# Designing a minibinder for a Ppx/GppA phosphatase domain-containing protein

Target, a Ppx/GppA phosphatase domain-containing protein from Burkholderiales: MSGERVFLRLGATATWLERDGDEDQGRSLALDVGSASTAQRFFRGDLPTPLELERAIDHVEDELMRAVAWTAGRSTLVADHPLVRALAQAEGPAGAVLTREVVEGLFQRLASGALGDPSALRGLPAGKEAAATLLILRELMHHLGFSQVVVAPPSPGAALP

Starting binder: SIIELLRHIKSEDDIYLFLRALFERMADQDDDEVDEIIDEIIDFLSPDEREEFRRRRRRRHNRYDYIFLIFRLLQRRLRRQ

All structures and binding outcomes here are computed predictions, not measurements.

## Design 1: R59E

With R59E, is the binder predicted to become less sticky toward the target?

Result: Yes, much less sticky. Binder R59, in helix 4, lies against target E61 and forms a salt bridge with D62. The variant cannot be placed reliably on the target, probably because glutamate brings negative charge to an acidic patch. The starting binder remains the current lead.

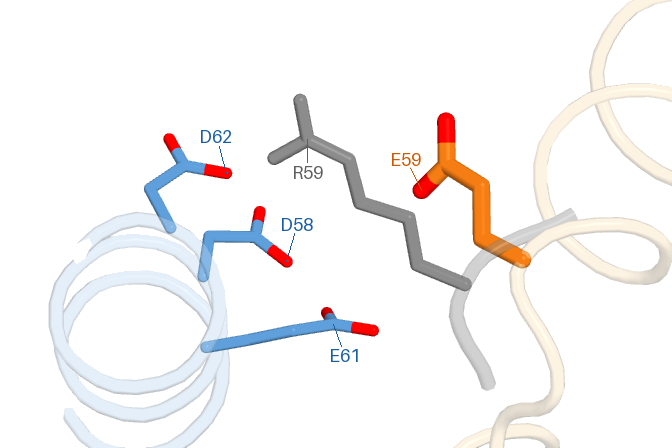
R59E near target D58, E61 and D62, with the old side chain gray, the new one orange and target residues blue. Here and below, any dashes link polar atoms that lie close in one sampled model; the text goes by what most predictions agree on, which may be fewer bonds.

## Design 2: Y64K

Do the predictions support taking Y64K into affinity maturation?

Result: It is optional; predicted binding is about the same. Lysine touches target Q108 from binder helix 5 just as tyrosine does, and binder R20 gains contact with target D117. An aromatic ring seems unnecessary at position 64. The current lead keeps its tyrosine.

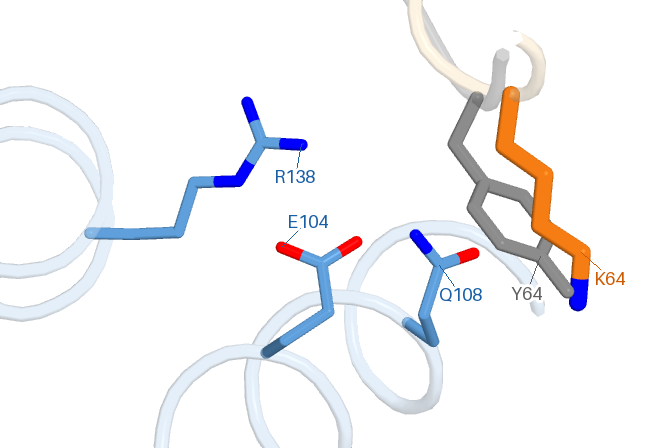
Y64K with target E104, Q108 and R138.

## Design 3: Y16W

If Y16W goes into the binder, is the modelled complex more or less stable?

Result: Far less stable. Y16, in binder helix 2, rests on the nonpolar target residues P50 and L115. With tryptophan, no dependable binding arrangement emerges, so its larger ring may not fit there. Y16 stays.

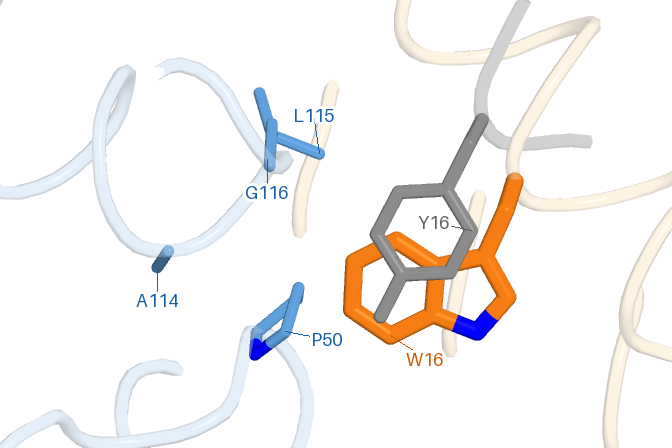
Y16W with target P50, A114, L115 and G116.

## Design 4: F71W

Does F71W improve predicted recognition of the target?

Result: No, it worsens sharply. Binder F71, in helix 5, covers target P50 and L51. The tryptophan variant gives no trustworthy complex to inspect, but extra bulk beside target P50 is again a plausible cause. The substitution is dropped.

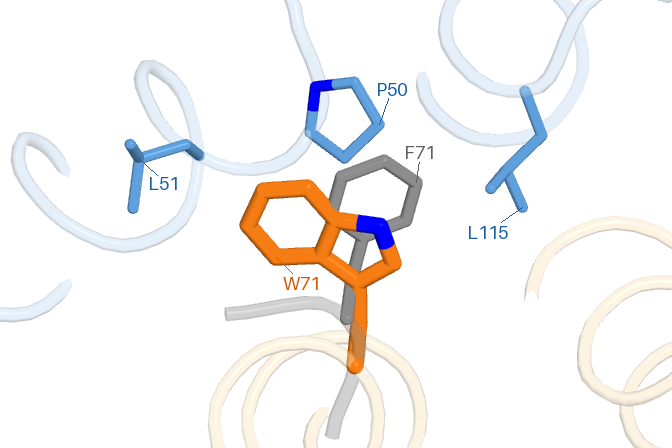
F71W with target P50, L51 and L115.

## Design 5: R20V

Is the R20V variant expected to be less sticky toward the target?

Result: Yes, by a wide margin. Binder R20 reaches from helix 2 to target L115, and with valine the binder's position becomes uncertain. A short, branched side chain may lack the reach, and it also suits a helix less well. The current lead retains R20.

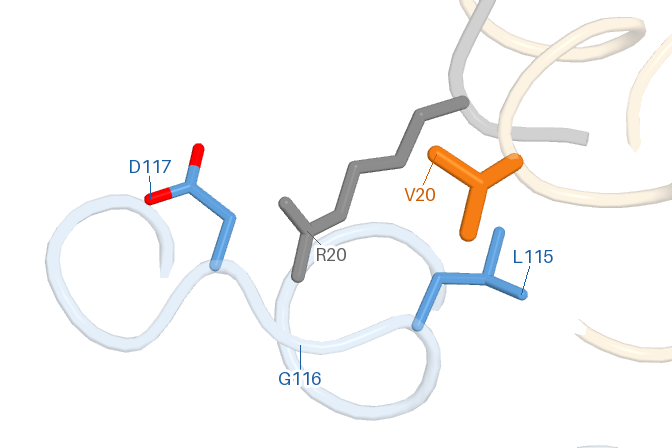
R20V with target L115, G116 and D117.

## Design 6: F71H

Going by the predictions, should F71H enter affinity maturation?

Result: No; it seems to undermine binding. Like phenylalanine, histidine contacts target P50 and L51, and it adds a hydrogen bond to the L51 backbone. However, binder R20 loses touch with target L115. Together with F71W, this suggests that the site prefers a nonpolar ring of moderate size, so F71 stays.

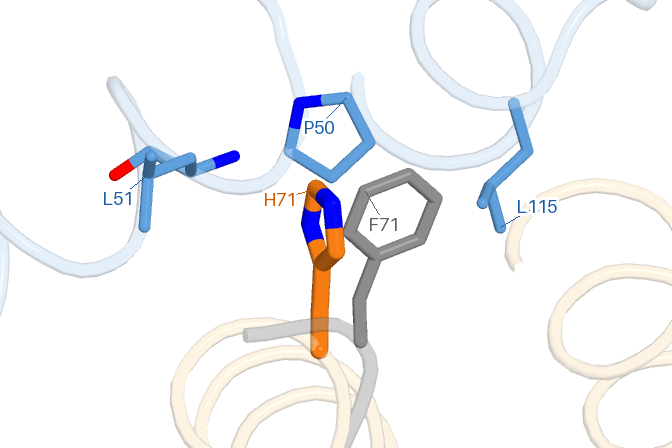
F71H with target P50, L51 and L115.

## Design 7: F68V

Would F68V make the predicted complex more or less stable?

Result: Much less stable. F68, in binder helix 5, nestles among target P50, L53, E54 and A111. The valine variant has no convincing fit, perhaps because its side chain is too short to fill this largely nonpolar site. It is not carried forward.

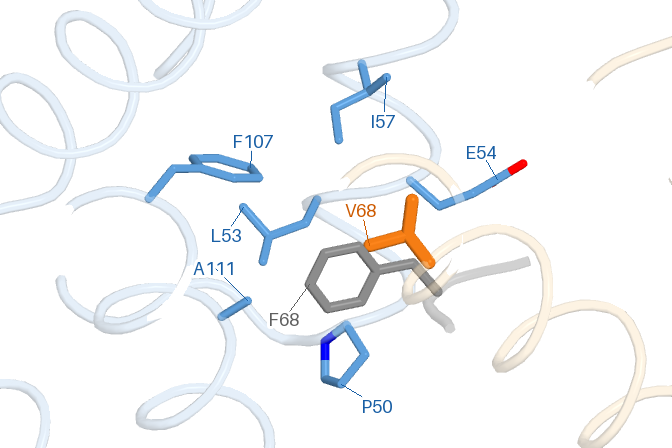
F68V with target P50, L53, E54, I57, F107 and A111.

## Design 8: N62Y/F68M/L69N

Is N62Y/F68M/L69N expected to improve recognition of the target?

Result: No, predicted recognition worsens greatly. In the current lead, binder loop residue N62 hydrogen-bonds to target E104 and R138 and has a backbone hydrogen bond with H142. Binder F68 fills its nonpolar site, and neighbouring L69 leans on target E54. The variant yields no reliable complex, and blame cannot be assigned to any one substitution. None is kept.

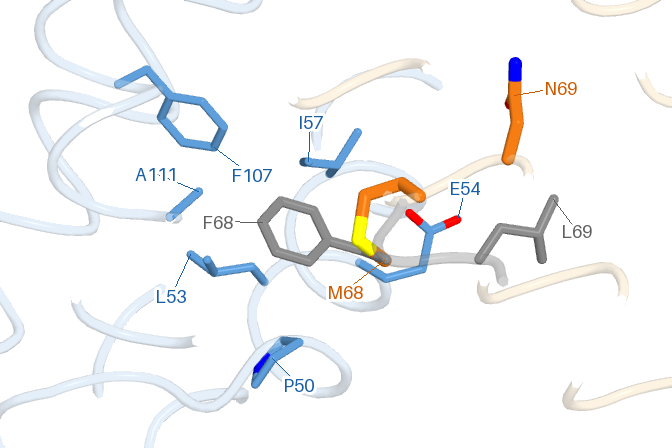
F68M/L69N with target P50, L53, E54, I57, F107 and A111.

## Design 9: Y16I/R60N/F68L

Does Y16I/R60N/F68L make the modelled binder less sticky?

Result: Yes, far less sticky. The design replaces the binder rings at 16 and 68, both of which touch target P50. It also removes the loop arginine that forms salt bridges with target E54 and E61, a charge asparagine cannot supply. No clear binding mode remains, and the individual effects cannot be separated. The current lead is unchanged.

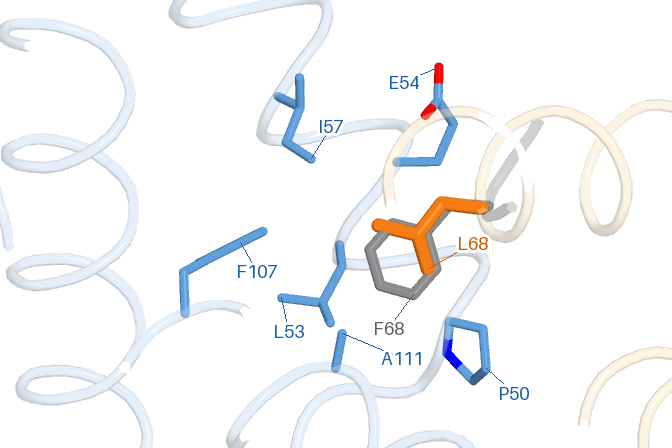
F68L with target P50, L53, E54, I57, F107 and A111.

## Design 10: R72K

Does R72K look like a candidate for affinity maturation?

Result: Yes; it is predicted to boost binding. Lysine keeps the contacts from binder helix 5 to target L51 and E54 but lacks arginine's salt bridge with E54. Elsewhere, binder D65 gains a hydrogen bond to target H142, and binder F68 reaches target L115. The local contacts do not explain the gain, which may come from a small shift in fit. This design becomes the current lead.

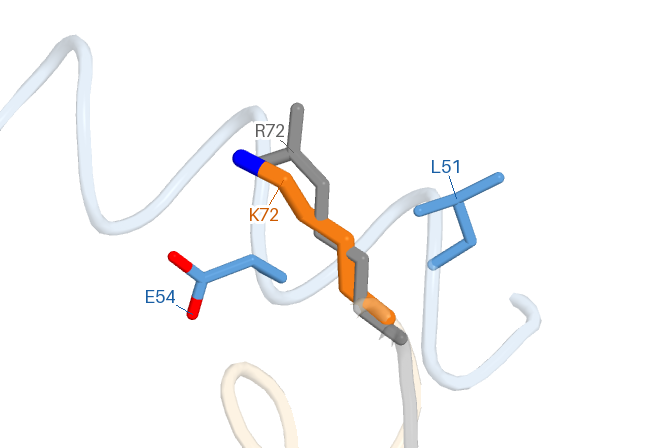
R72K with target L51 and E54.

## Design 11: R56K

With R56K added, is the computed complex more or less stable?

Result: More stable. In the current lead, R56 in binder helix 4 forms salt bridges with target E54 and D58 and also lies against D58. Lysine preserves the salt bridges, while binder F68 gains contact with target F107. Positive charge suits this acidic stretch, though why lysine does better is unclear. R56K joins R72K in the current lead.

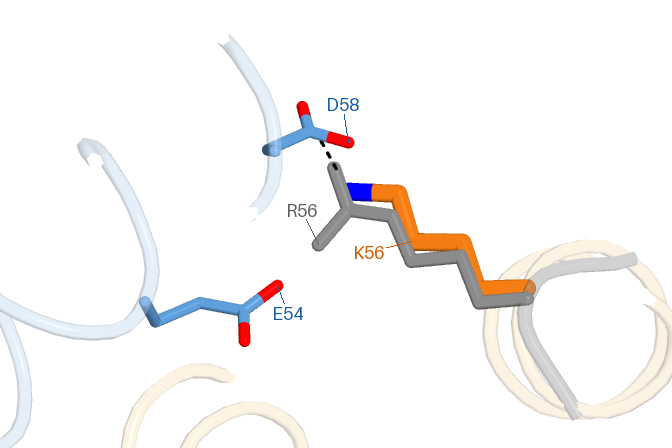
R56K with target E54 and D58.

## Design 12: Y16W/R20M/Y64G

Does Y16W/R20M/Y64G confer better predicted recognition?

Result: No, it is much worse. The substitutions affect binder Y16's contact with target P50 and L115, the salt bridge binder R20 now makes with target D117, and binder Y64's contact with target Q108. The variant cannot be positioned with confidence. Y16W was already very unfavorable alone and could be enough, although glycine may also loosen helix 5. All three are discarded.

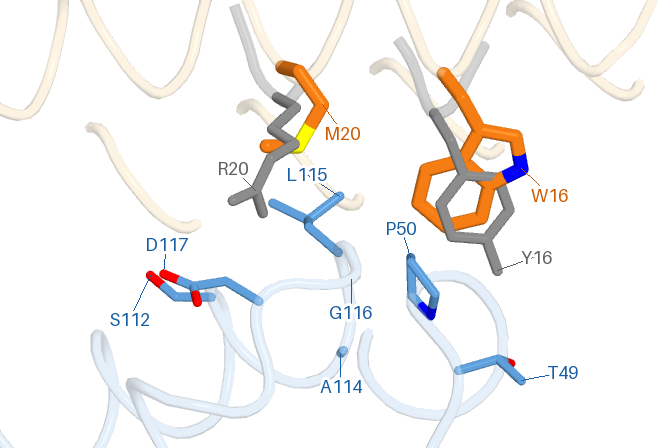
Y16W/R20M with target P50, S112, A114, L115, G116 and D117.

## Design 13: R20M/Y64D/K72T

Is the binder predicted to be less sticky with R20M/Y64D/K72T?

Result: Yes, much less sticky. Binder M20 touches target L115 but gives up the salt bridge with D117. Binder D64 still meets target Q108, yet places negative charge near E104. Binder T72 keeps target L51 and loses E54. Binder N62 and F68 pick up contacts, while hydrogen bonds to target H142 and H143 disappear. Every substitution makes the binder more negative, which probably suits this acidic surface poorly, though none is isolated here. The current lead stands.

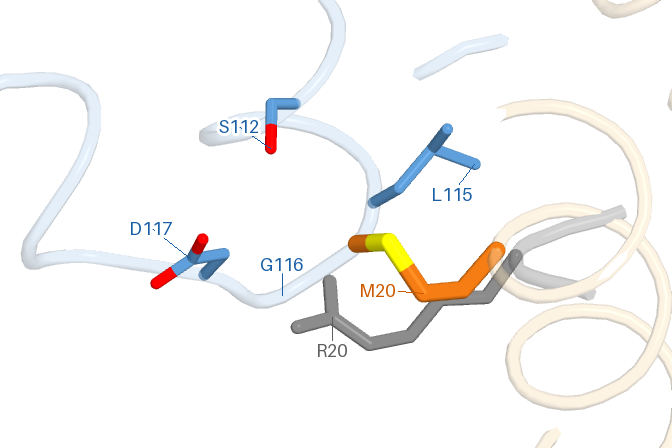
R20M with target S112, L115, G116 and D117.

## Design 14: L19A/N62Y/L69I

On computed evidence, should L19A/N62Y/L69I go into affinity maturation?

Result: Yes; it seems to strengthen binding. At binder position 62, a hydrogen bond to target E104 gives way to a ring lying against E104 and H142. Binder A19 and I69 only graze target L115 and E54, respectively, where the leucines made fuller contact. Binder R59, R60 and H61 gain contacts with target E61, I57 and H142, in that order, although binder F23 loses target A111 and binder D65 loses its hydrogen bond to H142.

A snugger loop may explain the gain, but the credit belongs to the set. N62Y, also present in design 8, is evidently acceptable in this setting. All three enter the current lead.

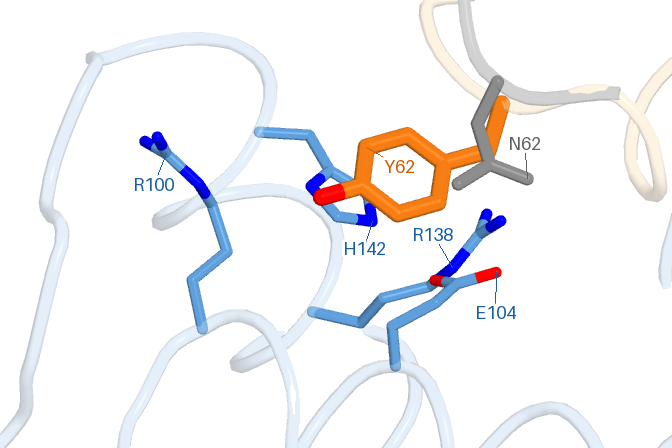
N62Y with target R100, E104, R138 and H142.

## Design 15: R60Y

If R60Y goes in, is the complex expected to be more or less stable?

Result: Far less stable. Binder R60 now forms salt bridges with target E54, D58 and E61 and rests against I57 and E61. Tyrosine cannot balance this cluster of negative charge, which likely explains why no credible complex is found. R60 stays.

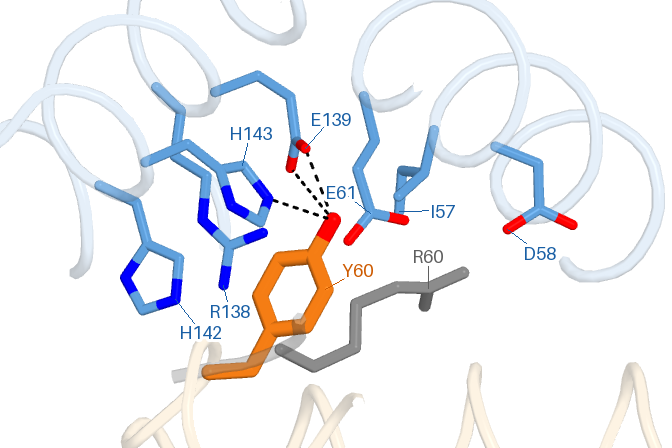
R60Y with target I57, D58, E61, R138, E139, H142 and H143.

## Design 16: F23W/Y64I/F68L

Does F23W/Y64I/F68L improve modelled recognition of the target?

Result: Yes, it improves. In binder helix 2, F23 lies on target S112 and L115, whereas W23 lies on Q108 and hydrogen-bonds to S112. Binder I64 keeps target Q108 and adds F107 and A111. Binder L68 retains target P50 and F107 but gives up L53, E54, I57 and A111. Binder R20 moves its hydrogen bonding from target S112 to the L115 backbone, binder Q75 reaches target L51, and binder D65 is no longer close to the like charge of target E61.

I64 may cover surface that the smaller L68 vacates, which could help explain why F68L fares differently here than in design 9. No substitution is isolated, and all three are kept.

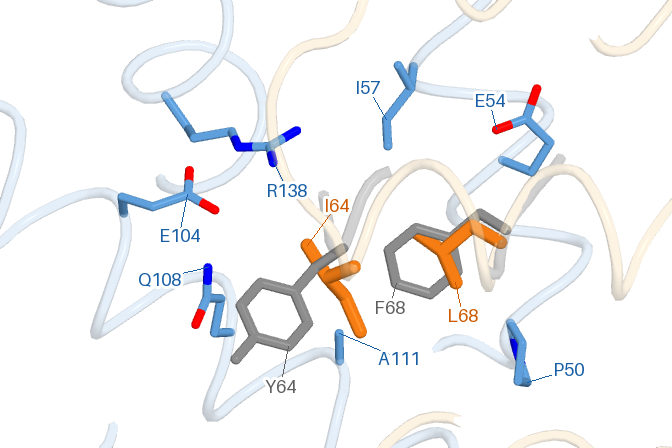
F68L/Y64I with target P50, E54, I57, E104, Q108, A111 and R138.

## What the predictions favor

Design 16 is the best overall, carrying L19A/F23W/R56K/N62Y/Y64I/F68L/L69I/R72K. It is predicted to bind far better than the starting binder, with a confidently modelled interface.

Final binder: SIIELLRHIKSEDDIYLFARALWERMADQDDDEVDEIIDEIIDFLSPDEREEFRRKRRRRHYRIDYILIIFKLLQRRLRRQ

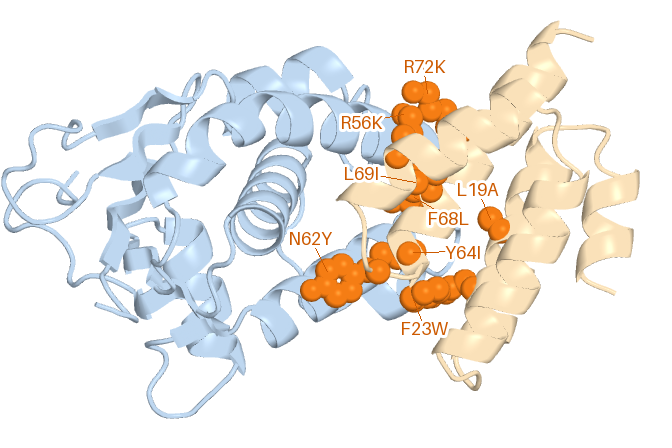
The final complex, with the target pale blue, the binder pale orange and side chains that differ from the start as orange spheres.

Against the target's acidic stretch of E54, D58, E61 and D62, the predictions favor long, positive side chains: arginine at binder positions 59 and 60, and lysine at 56 and 72.

Around target P50, L51 and L115, they favor closely fitted rings at binder Y16 and F71, with R20 reaching L115. Binder position 68 appears to need substantial nonpolar bulk against target P50 and F107, either phenylalanine or, alongside I64 and W23, leucine. Binder position 64 is more tolerant, while W23 near target Q108 and S112 and Y62 near target H142 are supported only as parts of combinations.

In the binder, the predictions argue against reversing the charge at 59, removing it at 60, tryptophan at 16 or 71, histidine at 71, and valine at 20 or 68.